Fitting a minibinder to a pyridoxamine 5'-phosphate oxidase family protein

Charged groups, exposed backbone and oily side chains make different demands on a binding partner, and this site has all three close together. A binder that covers a polar group displaces its water and usually needs to offer something in return, while a nonpolar surface calls for a matching shape. The target is a pyridoxamine 5'-phosphate oxidase family protein from Trebonia sp., and the binder is a helical protein of 70 residues.

Target sequence: MALLDVARGDDRHTAERLTAEPVIWLGTVRPDGRPHHVPVWFAWHDPLVLIFSMPNTAKVRNMRVSPAVSLSLDSADGGRDIVLAEGRATLVTRADQHPHFLAAKFREKYAQSLDDTSFEQWRATFSQPLLIHVQRITAWTRTATGVAYRVVP

Starting binder: SKPKEFADFLLKEARKTGKPEKEVLEIVQDILHELADLVELNGKAAKFINDAQKELEKEIEKYEKREGLL

Predicted starting complex, target first:
Amino acid sequence: MALLDVARGDDRHTAERLTAEPVIWLGTVRPDGRPHHVPVWFAWHDPLVLIFSMPNTAKVRNMRVSPAVSLSLDSADGGRDIVLAEGRATLVTRADQHPHFLAAKFREKYAQSLDDTSFEQWRATFSQPLLIHVQRITAWTRTATGVAYRVVP
Amino acid sequence: SKPKEFADFLLKEARKTGKPEKEVLEIVQDILHELADLVELNGKAAKFINDAQKELEKEIEKYEKREGLL
């Protein structure tokens, strides 16, 4: 089920980046096939990503017609520390599709980043949960002896 | 309200194209969809755009009523 083996130092680093990084870039496909690419807040629990979006956005429109998505963290260490992912998105419409532990993780990650609003007020505006099942991760990770190159599964 | 004024401005400008009202509404909706993505990480701007979208939805409902689609 999990894509990353955190007993491996390189996979542990990738998991730590996915846990800690505040922004991930989300790629979606427009109805006409053109790519779309936007930064989002997210929570990671292998192999799932949870995003809360405003419902009337281009990314939500795109996901209605094509569930194929990409994810990437900003490159680091001169391109030697990279996380790329691909997966399929689901627009969450039922409470049982929405993992409570991952929503709690999202709240914990971002509640201190809100300036003029409570998390509850923010969440009322960002009312469309997006659940991404990650199918593949490609990563470069700096190690003590060089750069580890990883494709999972 | 300022979000309503913004939505009305976009509609007014889009109507200058001379396109049918259905296309005018779609143009403004697409603009607001793209803007929502651009400002989403700025909470104030995101709320403003969300509120403008609610005003546009009222205009879409009025149009749909006139055309017998509701």

The structures and binding effects described here may be plausible, but all are computed and none is measured. Each step makes one mutation in the template, meaning the best design so far, and is judged against it.

Step 1. L41I changes a leucine in the loop between the binder's second and third helices, where it rests against the target's P39, V40 and W41. In the presence of L41I, predicted binding appears diminished. Isoleucine only grazes P39. It has the same atoms as leucine but branches closer to the backbone, a shape that seems to fit this surface less well. Leucine stays.

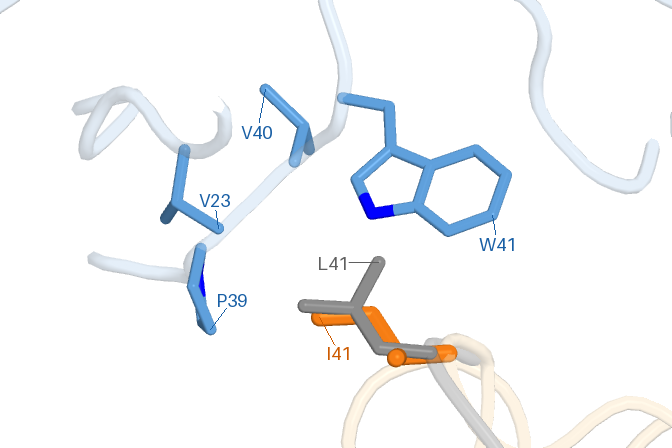
L41I beside the target's V23, P39, V40 and W41, with the old side chain in gray, the new one in orange and target residues in blue. Only one of the repeated predictions is pictured each time, with dashes for its possible hydrogen bonds; some don't hold up in repeat predictions, and the text doesn't count them.

Step 2. Next comes K47F, in the binder's third helix, where lysine has no lasting contact with the target. Predicted binding is enhanced by it. The ring lies against the target's T117, W122 and T125, and the binder's L41 now also reaches the target's V23. A flat, nonpolar group probably covers this patch better than a flexible, charged one. K47F joins the template.

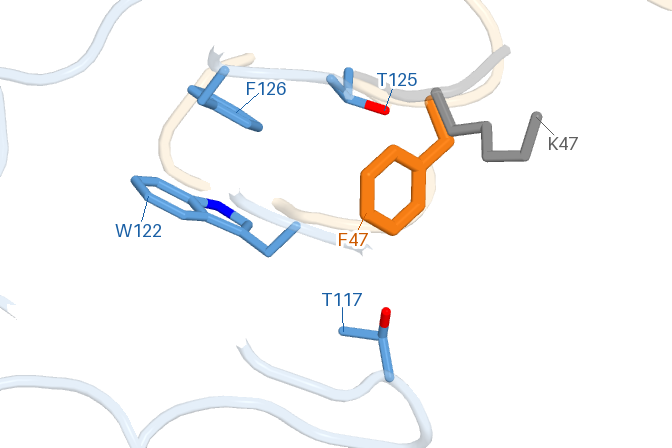
K47F with the target's T117, W122, T125 and F126.

Step 3. F47I swaps that ring, with its contacts to the target's T117, W122 and T125, for a branched side chain. For F47I, computed binding is lower. Isoleucine just brushes T125, and the binder's L41 loses the target's V23. Being hydrophobic is apparently not enough without the reach and breadth of a ring. The template keeps phenylalanine.

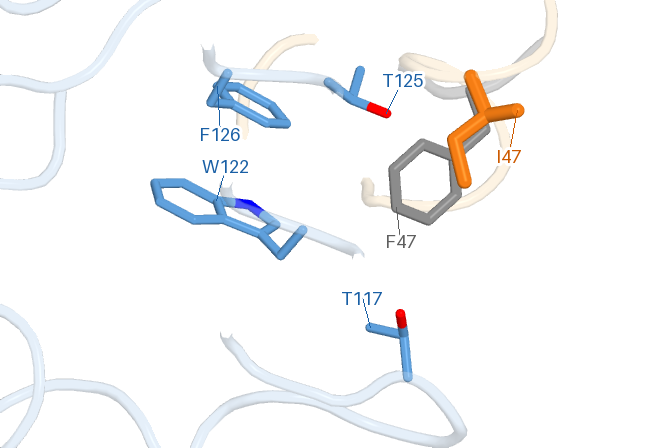
F47I near the target's T117, W122, T125 and F126.

Step 4. H33T alters a second-helix histidine that touches the target's N56 and T57 and makes a backbone-to-backbone hydrogen bond with its A58. Here the prediction is that binding improves. Threonine sits against T57 and A58, but that hydrogen bond drops out of this model, and the binder's D37 loses some packing with the target's V38 and K59. A smaller residue may fit more comfortably, though the contacts do not explain the gain. H33T is carried forward.

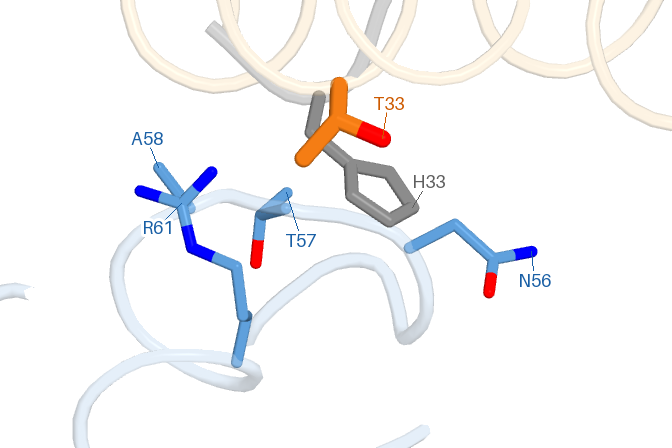
H33T alongside the target's N56, T57, A58 and R61.

Step 5. L41I is now made in a template where leucine touches the target's V23 as well as P39, V40 and W41. By prediction, it probably impairs binding. Isoleucine holds the rest of the patch this time but misses V23. Its shape seems to suit the site less well in either background, so leucine remains.

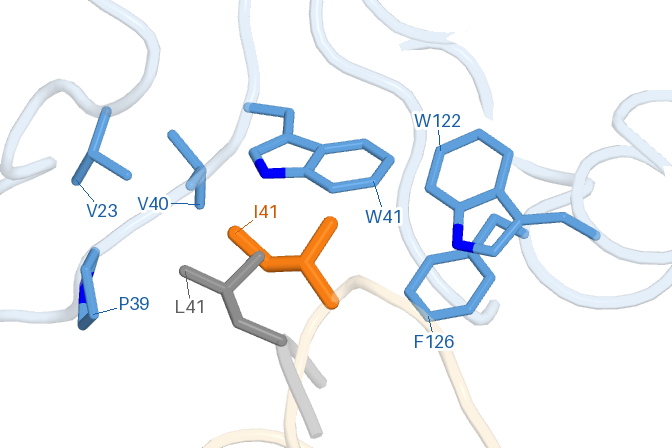
L41I among the target's V23, P39, V40, W41, W122 and F126.

Step 6. D37S replaces a second-helix aspartate that nestles against the target's H36, T57 and A58, hydrogen bonds to the backbone of A58 and K59, and forms a salt bridge with K59. The computed outcome is negative for binding. Serine keeps the bond to the K59 backbone and adds one to H36, while the binder's E40 gains contact with the target's S53. That apparently cannot make up for the lost salt bridge and A58 bond. Aspartate is retained.

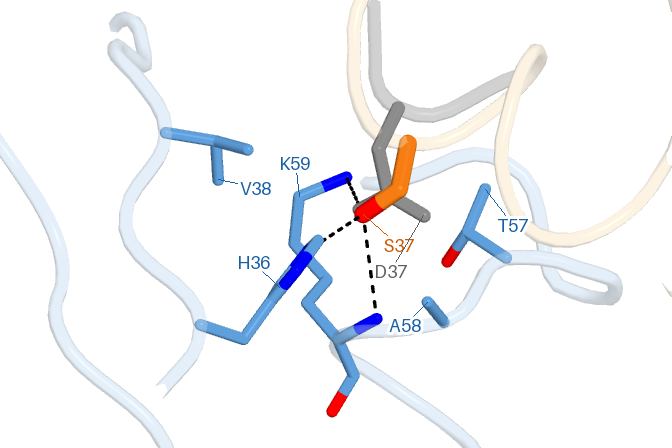
D37S with the target's H36, V38, T57, A58 and K59.

Step 7. A46Y enlarges a third-helix alanine that touches the target's M54 and F126. With tyrosine present, predicted binding appears essentially unaffected. The ring keeps those partners and adds the target's W122, but the binder's F47 loses W122 and T125. The neighboring rings may be competing for the same surface, so that gain and loss cancel. The template does not change.

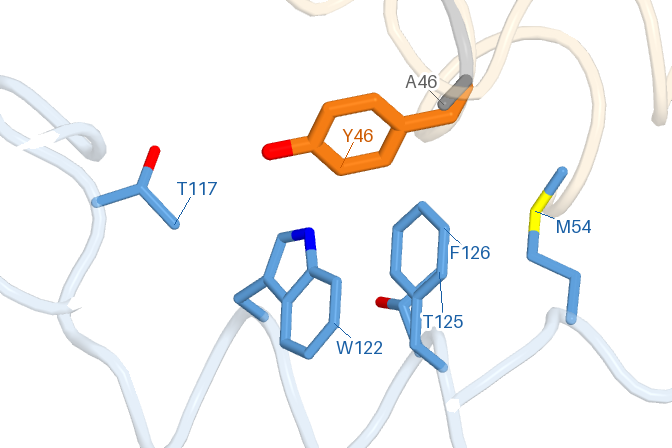
A46Y near the target's M54, T117, W122, T125 and F126.

Step 8. The mutation examined here is E34F, at a second-helix glutamate that forms salt bridges with the target's R30 and R61. Modelled binding is diminished by it. Phenylalanine finds no consistent partner, so the likely cost is the lost charge pairing. Glutamate stays.

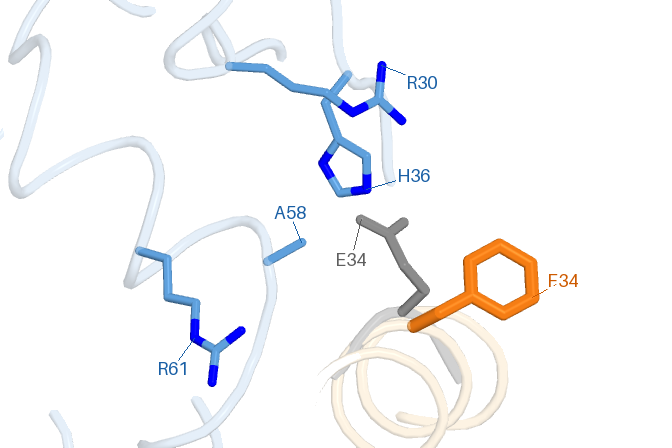
E34F and the target's R30, H36, A58 and R61.

Step 9. E34L puts an aliphatic side chain in place of the same glutamate, the partner of the target's R30 and R61. For E34L, predicted binding is much lower. Leucine also fails to engage the target, and a new salt bridge from the binder's D30 to R61 does not compensate. These arginines seem to want an acid at position 34, which the template keeps. The contacts leave unexplained why leucine fares worse than phenylalanine.

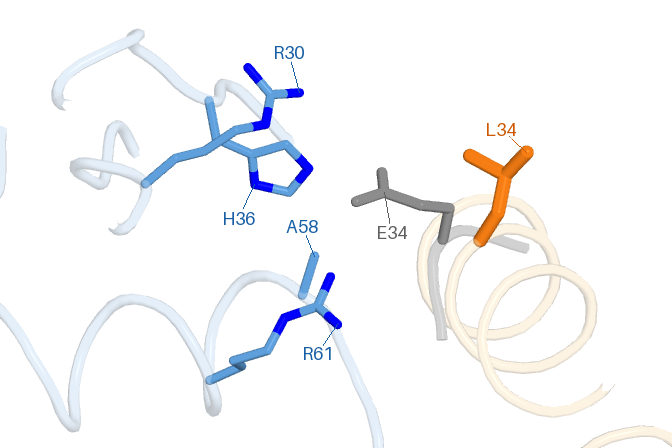
E34L and the target's R30, H36, A58 and R61.

Step 10. A46V adds a little bulk to the alanine facing the target's M54 and F126. The computed consequence is that binding worsens. Valine keeps the same partners, but the binder's E40 loses its packing with M54, and its F47 loses the target's W122. Since tyrosine is tolerated, size alone is an unlikely cause. Branching next to the helix backbone may disturb the neighbors without adding a contact in return. Alanine remains.

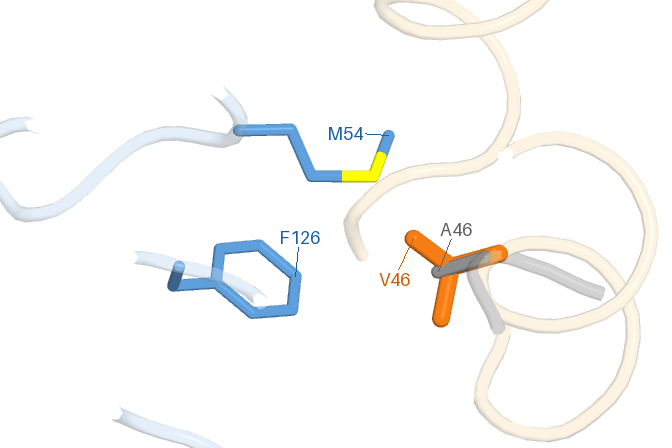
A46V beside the target's M54 and F126.

Step 11. G43I adds a side chain early in the binder's third helix, where glycine makes no persistent contact with the target. The calculation suggests that it probably improves binding. Isoleucine reaches the target's L114 and W122 at no cost to other contacts, and likely buries nonpolar surface that glycine leaves uncovered. G43I enters the template.

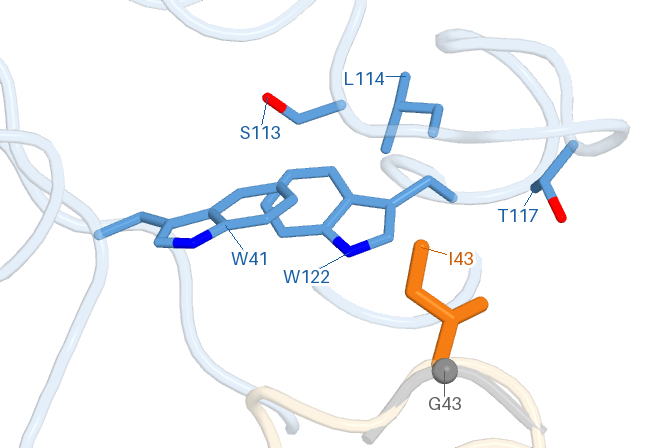
G43I with the target's W41, S113, L114, T117 and W122.

Step 12. F47Y adds a hydroxyl to the ring lying on the target's T117, W122 and T125. Against the template, the computed outcome is about flat for binding. Tyrosine keeps these contacts, adds the target's Q121, and hydrogen bonds to T117 and the backbone of W122. The new bonds may only repay the cost of taking the hydroxyl out of water. Phenylalanine stays.

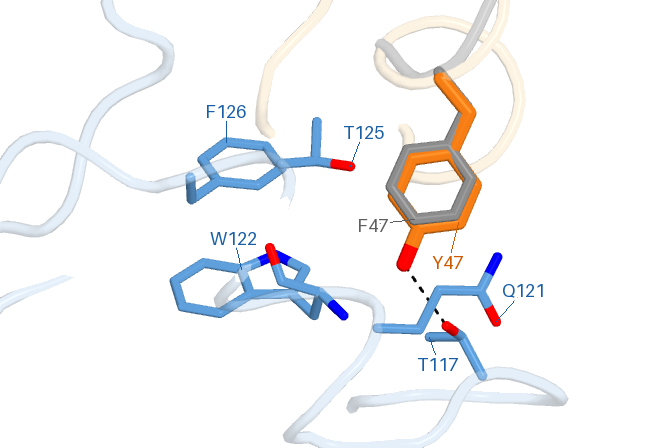
F47Y against the target's T117, Q121, W122, T125 and F126.

Step 13. A36Q lengthens a second-helix alanine that sits against the target's T57. In its presence, predicted binding appears weaker. Glutamine adds contact with the target's M54, as does the binder's F47. However, the binder's E40 loses its packing with M54, A46 loses the target's F126, and F47 loses W122. The longer side chain seems to unsettle its neighbors, and alanine is kept.

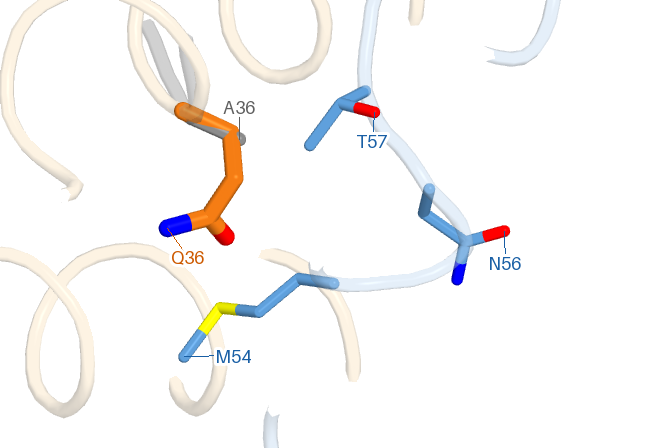
A36Q beside the target's M54, N56 and T57.

Step 14. Here D37E is examined, extending the aspartate that touches the target's H36, T57 and A58, bonds to the A58 and K59 backbone, and pairs with the charge of K59. Computed binding is reduced by it. Glutamate preserves those polar bonds and trades T57 for packing with V38 and K59. Elsewhere, the binder's E34, A36 and L41 lose the target's R30, T57 and V23, respectively. The extra methylene probably nudges the helix out of place, so length seems to matter as well as charge. Aspartate remains.

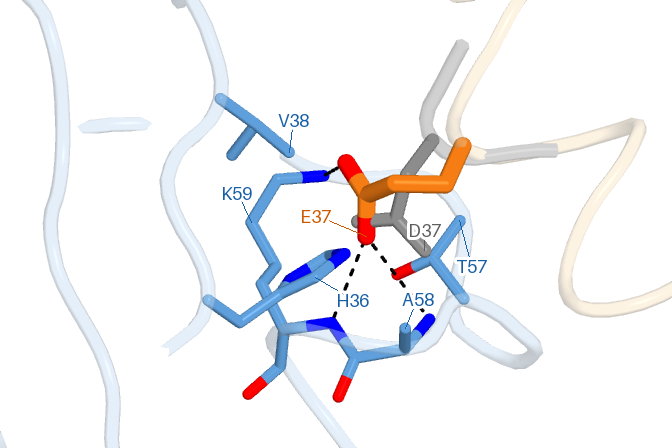
D37E with the target's H36, V38, T57, A58 and K59.

Step 15. L41Y brings a polar ring to the loop position where leucine meets the target's V23, P39, V40 and W41. For L41Y, modelled binding is lower. Tyrosine touches P39, V40 and W41 and hydrogen bonds to their backbone, and the binder's Q53 gains packing with the target's N56. Like isoleucine, though, tyrosine misses V23. Leucine's nonpolar fit seems worth more than the added bonds, and it stays.

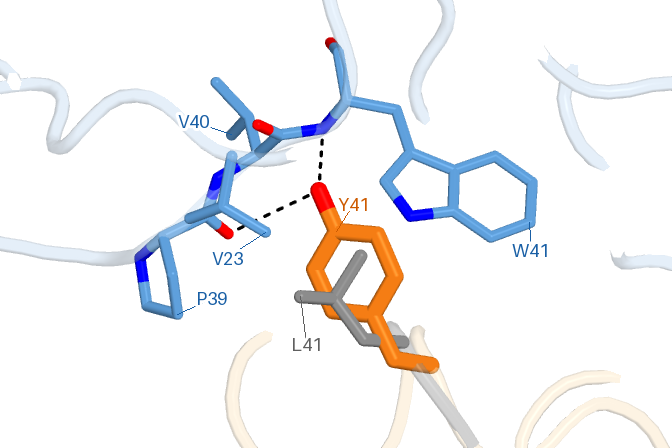
L41Y among the target's V23, P39, V40 and W41.

Step 16. E40V replaces a second-helix glutamate that hydrogen bonds to the target's S53 and M54 backbone, forms a salt bridge with K59, and leans on M54 and F126. The predicted result is that binding worsens. Valine retains only F126. Short and nonpolar, it presumably leaves the polar groups here without a partner. The template keeps glutamate.

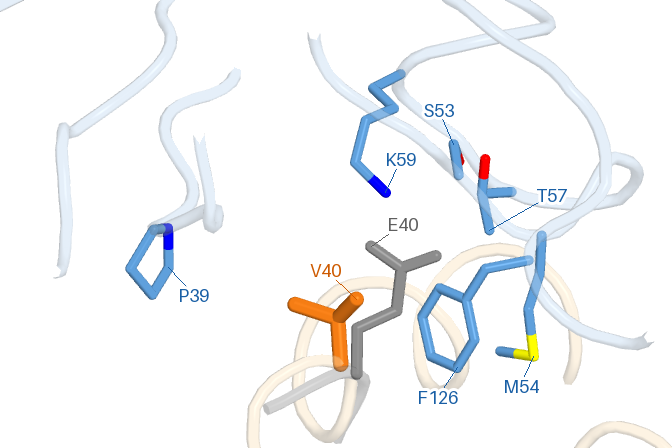
E40V near the target's P39, S53, M54, T57, K59 and F126.

Step 17. A36Y sets a ring where alanine touches the target's T57. According to the model, it probably impairs binding severely. Tyrosine spreads across the target's M54, N56 and T57, while the binder's T33 gains a bond to the N56 backbone and its D37 regains V38. But the binder's third helix loses ground: F47 leaves W122, N50 leaves M54, and Q53 loses its bond to the N56 backbone. As with glutamine, bulk here seems to displace more useful contacts. Alanine stays.

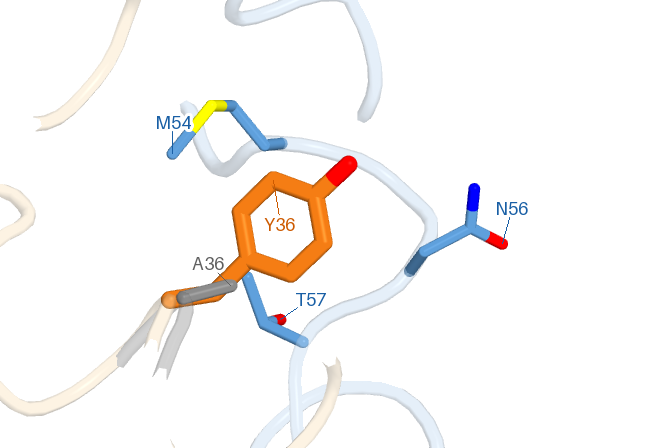
A36Y beside the target's M54, N56 and T57.

Step 18. D37Y exchanges the aspartate bonded to the target's A58 and K59, and touching H36 and T57, for an uncharged ring. The computed outcome is strongly negative for binding. Tyrosine touches only the target's H36 and V38, with the salt bridge and backbone bonds gone. The binder's E40 picks up V38, but its T33, E34 and A36 lose the target's A58, R30 and T57, respectively. The ring likely fails on both charge and size, and the template is unchanged.

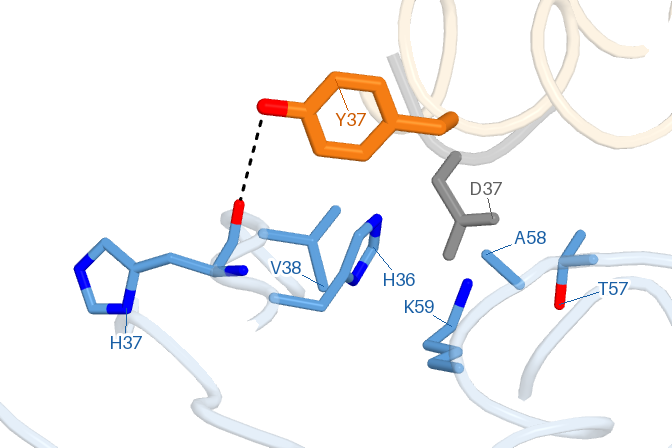
D37Y with the target's H36, H37, V38, T57, A58 and K59.

The best design overall carries K47F, H33T and G43I. It is predicted to bind far better than the starting design, and its interface is modelled with confidence.

Final binder: SKPKEFADFLLKEARKTGKPEKEVLEIVQDILTELADLVELNIKAAFFINDAQKELEKEIEKYEKREGLL

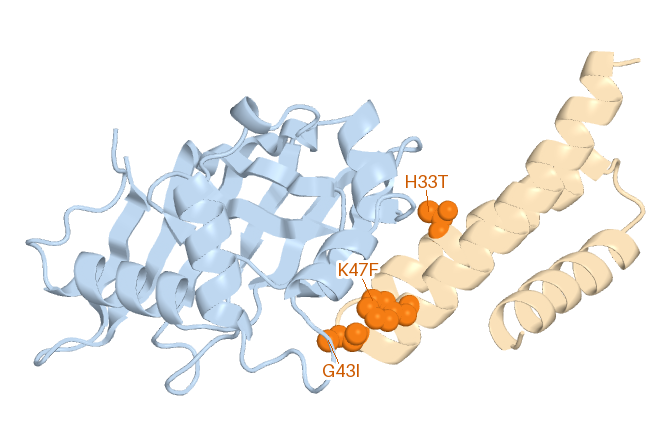
The whole final complex, with the target in pale blue, the binder in pale orange and the side chains that differ from the start as orange spheres.

The predictions favor a binder that meets this target's polar groups with well-placed acids. The binder's E34 pairs with the target's R30 and R61, and its E40 serves S53, the M54 backbone and K59. Position 37 favors aspartate specifically, which pairs with K59 and bonds to the A58 and K59 backbone without the extra length of glutamate. Nearby, threonine is preferred to histidine at 33, and alanine to larger residues at 36.

On the nonpolar side, the predictions favor leucine at binder position 41 for the target's V23, P39, V40 and W41, and isoleucine over glycine at 43 for L114 and W122. Position 47 calls for an aromatic ring, either phenylalanine or tyrosine, across T117, W122 and T125. Alanine suffices at 46. The changes to avoid are removing the acids, adding bulk at 36, and placing isoleucine at 41 or 47, tyrosine at 41 or valine at 46. In these models, a new contact is most promising when it leaves the existing ones in place.